Changing a minibinder against an Arc family protein

The target is an Arc family DNA-binding protein from Xanthomonas axonopodis.

Target sequence: MARNDPQVNIRLPASLKTGLDEAAEKAGRSLTAEIVYRLEQSLAGQAGVPMQVDPQRVVHDAYRAAAEMAEMLERYQAENKARLAKIKPRSEEATVLRAQVERGDEALQHYQLDRQRLFTLLGEIAIEKARGADPDGKWIKRRARELELGLFELI

Starting binder sequence: MIELEEEFLEAFERFLQSVPKPLLENEKFLKAIEKLFQRGLEIMQILSSDDSSGGSDESKIIKKMERLEDALDELAEDIKEVKKLIKQ

Structure prediction before any mutation:
């Protein structure tokens, strides 16, 4: 960031700042550089390049992403559970792994629920299109919120 | 399972293309079709969600068949409602 660039002061929700701090550390850059990078990515997606945001395609891509993550977690958890069965039940390793399995099962449940909600939304979109409508981003965001899909706040 | 769900959605889309437009404006028909779609998802979950875990193979197969039978009975009722609305 050049020193004679204009300065903007903003307030960030604590959870967002924490997430940006973690991303910046992982990427090896300052918090400011991480924010600028993400804003540049966001603006590049909107500026000058014909960007056809197809909200119906976004729903399908989100469904596939959630489904692939759920299947990956299923395999990962199956491996962890198999490993847990092979170690001493009262060992420290078993205690740690059991806690890890519980957390992974909770994550899996969330992705499976999102998968089902997104699939439901895909079915509703199909019905609207058969009726001659063309659900836009506003319609899709409203239905996603009603289906408790928090993911669509970012789209 | 992803492939099965996507094939089901594609089949549902093809079915919808065959439905006369006036039926797609009927609120009762829409609710019946939405119910039918959700039933299909339930059946797919039954077929794919239970895995062989420990315990009796016979007992698990019987439970799975009972769940499937219940879902198929409900599907048959869902289909009857759709057929009734089409004939009106």
């Amino acid at each position: 960031m050049a020193r004679n660039d204009p300065q903007v002061n903003i307030r960030l929700p604590a959870s967002l700042k924490t997430g940006l701090d973690e991303a910046a550390e992982k990427a090896g850059r300052s918090l400011t550089a991480e924010i600028v990078y993400r804003l540049e990515q966001s603006l590049a997606g909107q500026a000058g390049v014909p960007m056809q945001v197809d909200p119906q395609r976004v729903v399908h891509d989100a469904y596939r992403a959630a489904a692939e993550m759920a299947e990956m977690l299923e395999r990962y958890q199956a491996e962890n559970k198999a490993r847990l069965a092979k170690i001493k039940p009262r060992s420290e390793e078993a205690t740690v792994l059991r806690a890890q399995v519980e957390r992974g099962d909770e994550a899996l449940q969330h992705y499976q629920l999102d998968r089902q909600r997104l699939f439901t939304l895909l079915g509703e979109i199909a019905i609207e299109k058969a009726r001659g409508a063309d659900p836009d981003g506003k319609w899709i965001k409203r239905r996603a919120r009603e289906l408790e899909l928090g993911l669509f706040e970012l789209i | 399972m992803i492939e099965l769900e996507e094939e089901f959605l594609e089949a549902f889309e093809r079915f919808l293309q065959s439905v006369p437009k006036p039926l797609l404006e009927n609120e009762k028909f829409l609710k019946a079709i939405e119910k039918l779609f959700q039933r299909g998802l339930e059946i797919m979950q039954i077929l794919s969600s239970d895995d062989s875990s420990g315990g009796s193979d016979e007992s698990k197969i019987i439970k799975k068949m009972e769940r499937l039978e219940d879902a198929l009975d409900e599907l048959a009722e869902d289909i009857k409602e759709v057929k009734k609305l089409i004939k009106q």

All structures here are modeled, and every effect on binding is a computed estimate, untested by experiment.

Does the variant with L24S and L30H bind better or worse than the starting binder, our first baseline? Far worse, by prediction. In the baseline, L24 rests against target A130 and R131 and hydrogen-bonds to R131 through its backbone, while L30 also leans on R131. The variant cannot be placed reliably, so its contacts are unknown, but the polar replacements may remove useful hydrophobic cover.

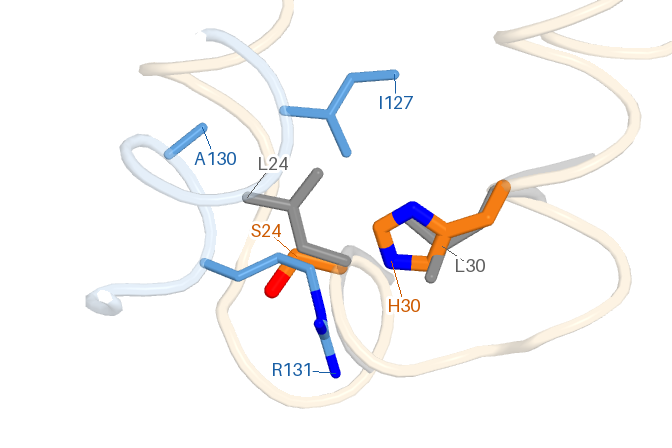
L24S and L30H on the baseline's pose near target I127, A130 and R131, with old side chains gray, new ones orange and target residues blue. In every panel, a dashed line is a polar contact in that particular model; the discussion ignores those that don't recur across predictions.

Do E6D and F12M raise, lower or preserve binding? They lower predicted binding sharply. Binder E6 makes a hydrogen bond to target H60 and a salt bridge to target R64, and binder F12 touches target I127. Aspartate keeps the charge but may lack the reach, though the variant's position is too uncertain to blame either change.

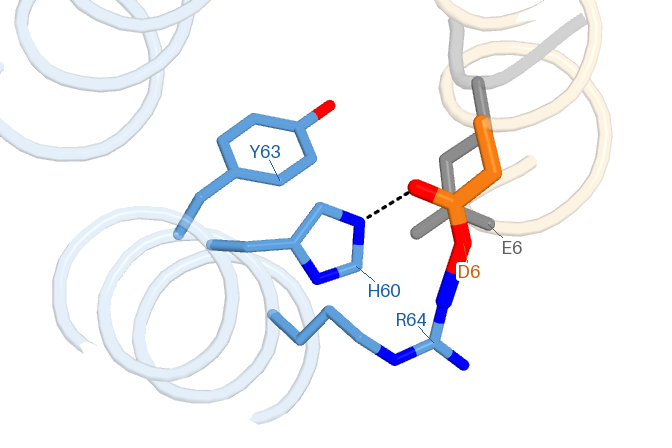
E6D beside target H60, Y63 and R64.

Does the binder gain or lose affinity with F12M and L30V? It is predicted to lose a great deal. Binder position 12 switches from target I127 to F119, and position 30 from target R131 to I127. Binder F37 also comes away from target F119 and G123, suggesting a disturbance that spreads beyond the changed residues.

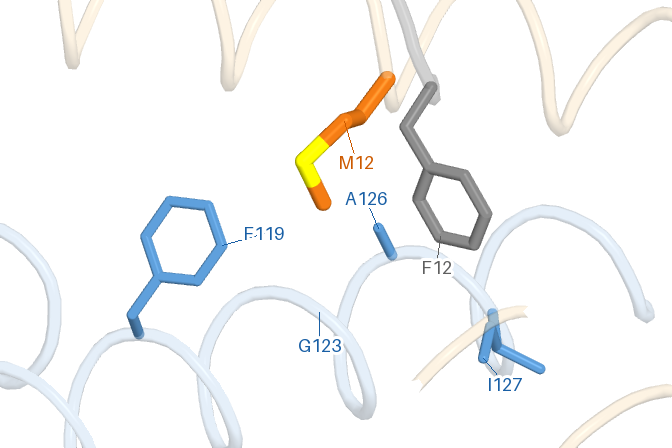
F12M with target F119, G123, A126 and I127.

How does the variant with E6Y and F37Q stack up against the baseline? Far behind on predicted binding. It gives up the charge that pairs with target R64 and the third-helix ring that covers target F119 and G123. Either loss could matter, and no dependable model of the complex emerges.

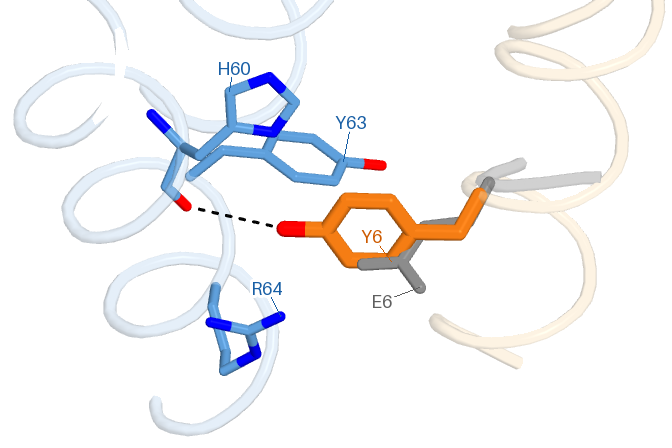
E6Y beside target H60, Y63 and R64.

Does the variant with L23I and Q38R bind better or worse than the baseline? Neither; it is predicted to be about the same, and the baseline stays. Binder position 23 has no lasting target contact with either side chain. At position 38, a hydrogen bond to target T120 becomes a glancing touch, which suggests that this bond is dispensable.

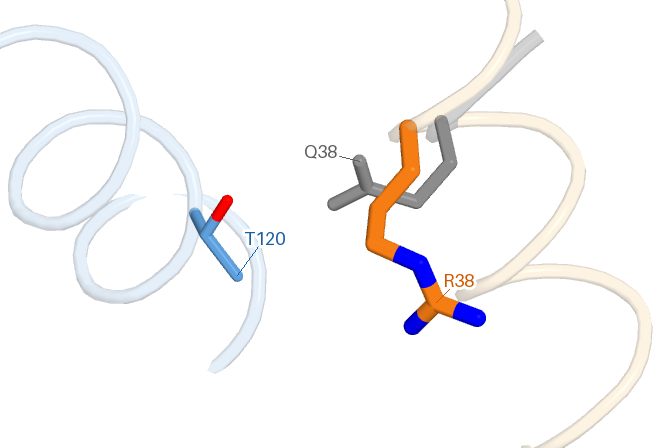
Q38R next to target T120.

Is binding raised, lowered or preserved by L4A and F37A? Greatly lowered, in the model. Binder L4 has no regular target contact, whereas F37 lies over target F119 and G123. Glycine leaves room that a ring can fill and alanine cannot. That makes F37A the likelier cause, although the changes come together and the variant has no clear placement.

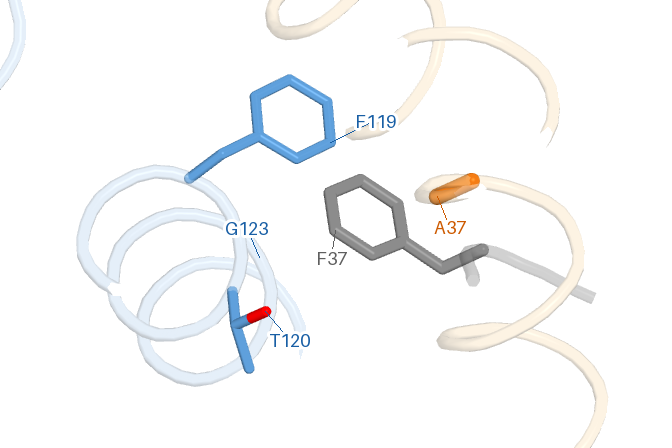
F37A facing target F119, T120 and G123.

Is affinity gained or lost with I2W and L9Y? Much is lost, by prediction. Binder I2 fits against target A67, E68 and E71; tryptophan instead meets target R64 and E68, hydrogen-bonding to the latter. At binder position 9, tyrosine leaves target F119, reaches H60 and A126, and bonds to the backbone of L122. Binder E6 and K21 lose their hydrogen bonds, so the larger rings may unseat the first helix.

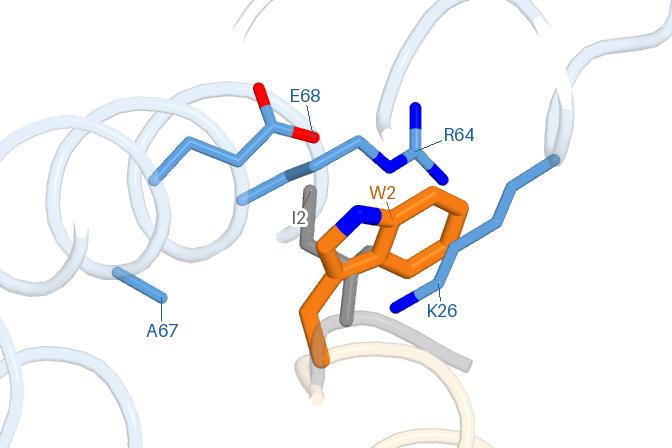
I2W near target R64, A67 and E68, with the old binder laid onto the new pose.

Where do R14E and I62E leave the binder relative to the baseline? Ahead on predicted binding, and both changes carry forward in a new baseline. Neither position, in the binder's first and fourth helices respectively, holds a target contact before or after. The binder becomes more negative, but the contacts do not explain the gain.

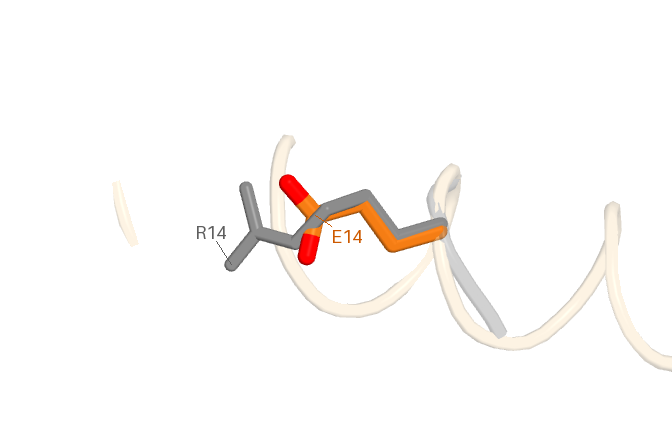
R14E, with no target residue near enough to draw.

Would a variant with I2T and L16T bind better or worse? Far worse, the model predicts. Binder T2 hydrogen-bonds to target E71 but lacks isoleucine's packing. Binder L16 nestles against target A126, I127 and A130, which T16 only grazes. Small, polar threonine probably supplies too little hydrophobic surface at one or both sites.

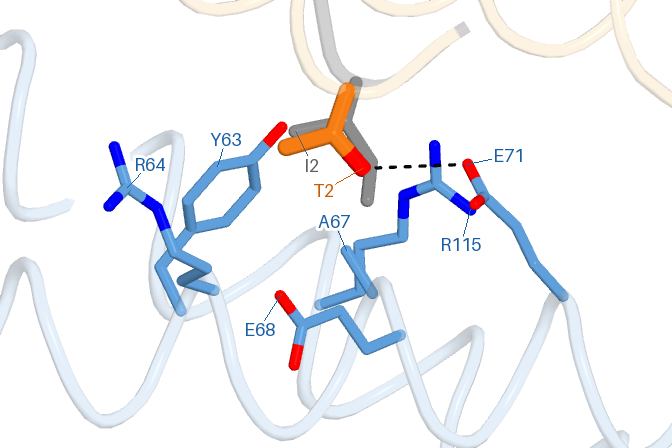
I2T with target A67, E68 and E71.

Do L9M, E13D, L30F and Q45N together raise, lower or preserve binding? They lower it steeply in the prediction. Binder M9 adds target G123 to leucine's contacts, and binder F30 touches target I127 as well as R131. Binder N45 settles against target Q116, while position 13 still just brushes target A126. These contacts do not explain the drop, and they show that more touching need not mean a better design.

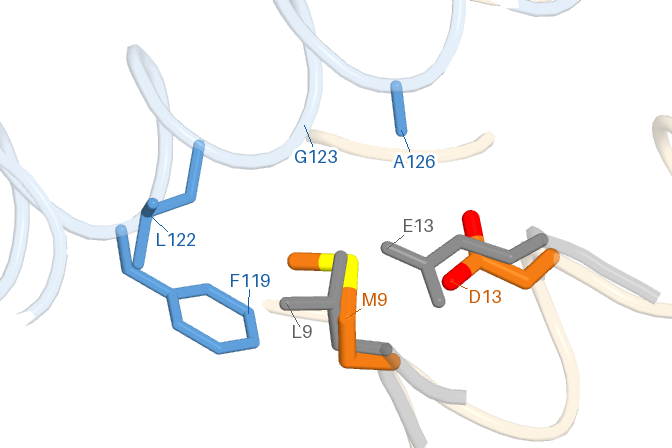
L9M and E13D near target F119, L122, G123 and A126.

Does the variant with M1S and E25Q gain or lose affinity? It gains predicted affinity and becomes the baseline. Binder position 1 only skims target E71 and R115 with either side chain. In the second helix, Q25 forms a hydrogen bond to target R131 where E25 has no stable contact. That bond may help, but this round does not separate the changes.

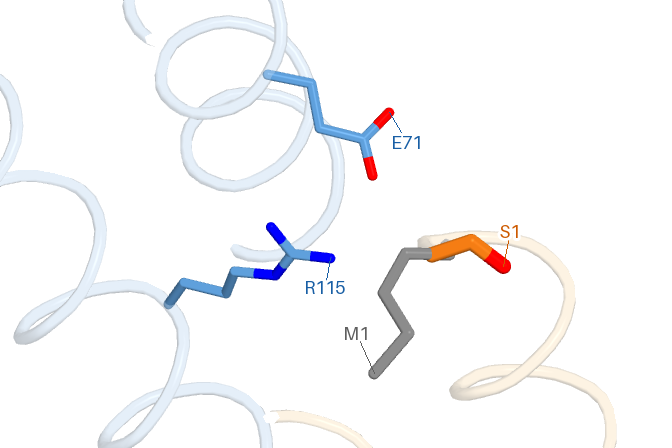
M1S near target E71 and R115.

How does E6Y with Q38L compare with the baseline? It falls behind on computed binding. Binder Y6 lies against target Y63, giving up glutamate's bonds to target H60 and R64. Binder L38 touches target T120 without a hydrogen bond. Since the Q38R variant loses that same bond with little effect, position 6 is the more plausible cause.

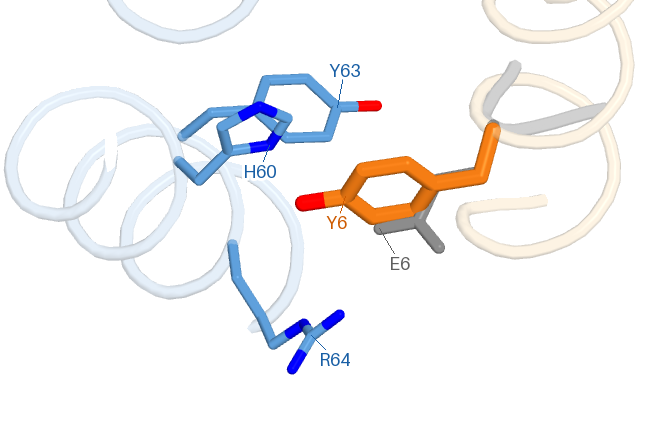
E6Y among target H60, Y63 and R64.

Would the variant with I2L and I33M bind the target better or worse than the baseline? Worse; predicted binding drops. Binder L2 keeps its backbone bond to target E71, but its packing shifts from target A67, E68 and E71 to Y63 and A67. Binder M33 loses isoleucine's hold on target I127. Both replacements are hydrophobic, so shape seems to matter at one or both positions.

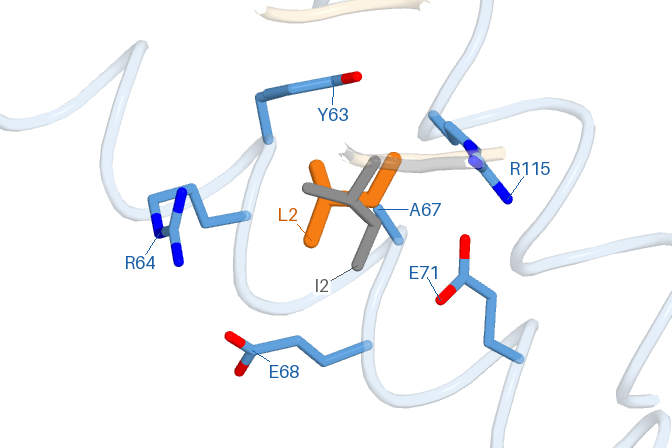
I2L with target Y63, A67, E68 and E71.

Does combining Q17N, L30V, E34M and L41Y raise, lower or preserve binding? It raises predicted binding, and all four changes enter the baseline. Binder V30 trades target R131 for I127, and binder M34 lies along target E124 and I127, where glutamate scarcely reaches I127. Binder Y41 keeps leucine's contacts with target Q116 and F119, and position 17 stays off the interface. Replacing an acid near target E124 with a hydrophobic chain plausibly helps, though no change is isolated. The gain comes despite lost hydrogen bonds from binder Q25 and Q38.

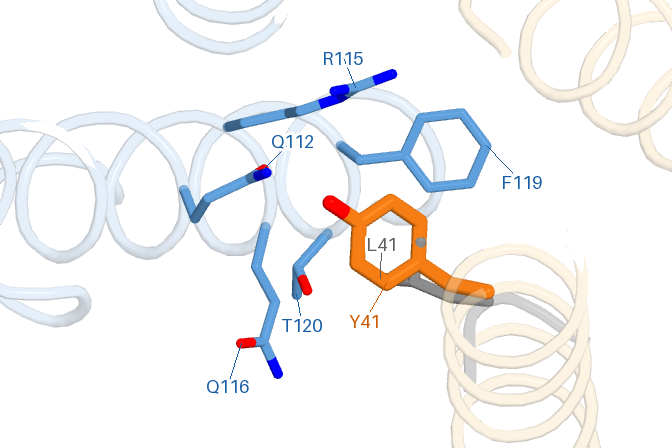
L41Y near target R115, Q116 and F119.

Does the binder gain or lose affinity with E13D, L16Q, K21L and V30I? It is expected to lose heavily. L16Q puts a polar group where leucine covers target A126, I127 and A130, and K21L removes the amine that bonds to the backbone of target A130. The other changes, near target A126 and I127, are chemically milder. With no trustworthy placement of the variant, the cause stays uncertain.

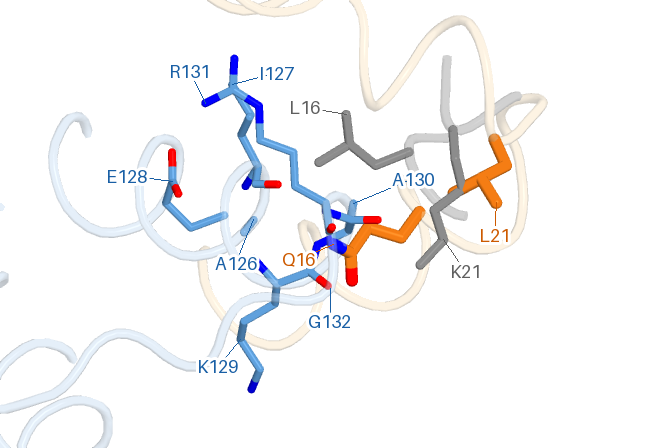
L16Q and K21L on the baseline's pose near target A126, I127, A130 and R131.

How do F37W and Y41N stack up against the baseline? Far behind on modeled binding. Binder W37 still covers target F119 and G123 and adds a hydrogen bond to the backbone of target T120. Binder N41 keeps target F119 but loses Q116. Binder F12 and V30 also slip off target A126 and I127 respectively, so extra bulk at 37, less at 41, or both may upset the fit.

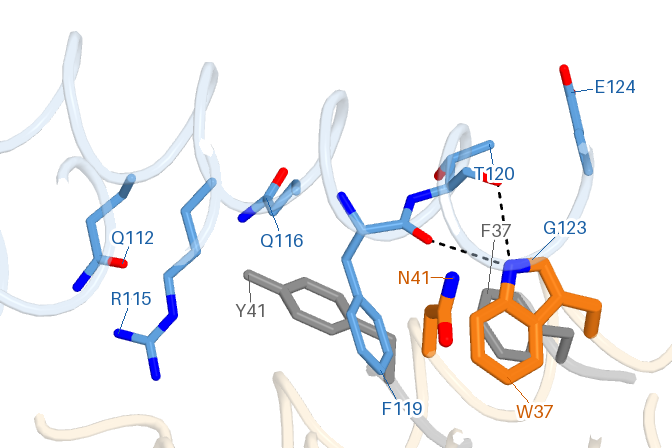
F37W and Y41N facing target Q116, F119, T120 and G123.

The best design overall carries M1S, R14E, Q17N, E25Q, L30V, E34M, L41Y and I62E. It is predicted to bind far better than the starting binder, and its interface is modeled with confidence.

Final binder sequence: SIELEEEFLEAFEEFLNSVPKPLLQNEKFVKAIMKLFQRGYEIMQILSSDDSSGGSDESKIEKKMERLEDALDELAEDIKEVKKLIKQ

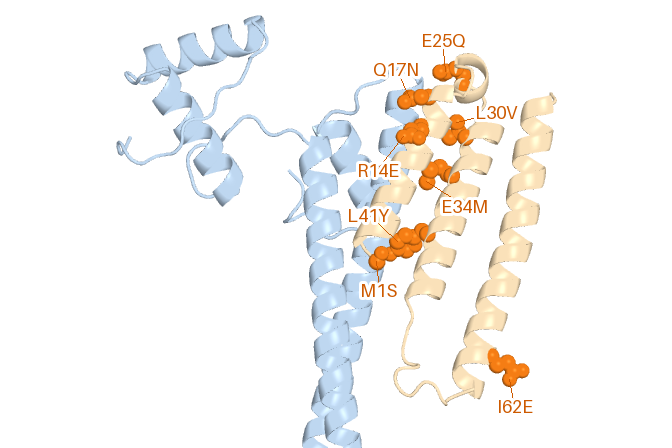
The final complex, with the target pale blue, the binder pale orange and side chains that differ from the start as orange spheres.

The predictions favor a fitted hydrophobic face along the target helix from F119 to A130. Binder F8, L9, F37, Y41 and M44 gather around target F119, while binder F12, L16, V30 and M34 meet target I127 and binder L24 covers target A130. Farther along the interface, binder I2 sits against target A67, E68 and E71.

Around this face, the favored designs keep glutamates at binder positions 5 and 6, paired with target R115 and R64, and a lysine at 21 that reaches the backbone of target A130. Position 38 appears more forgiving, and valine at 30 occurs in both a winning and a losing combination.

The predictions argue against polar replacements for binder L16 and L24, against replacing I2, E6, L9 or F12, and against making F37 smaller, polar or bulkier. Because every round combines changes, these preferences are inferences, but together they favor preserving the hydrophobic fit over adding hydrogen bonds at its expense.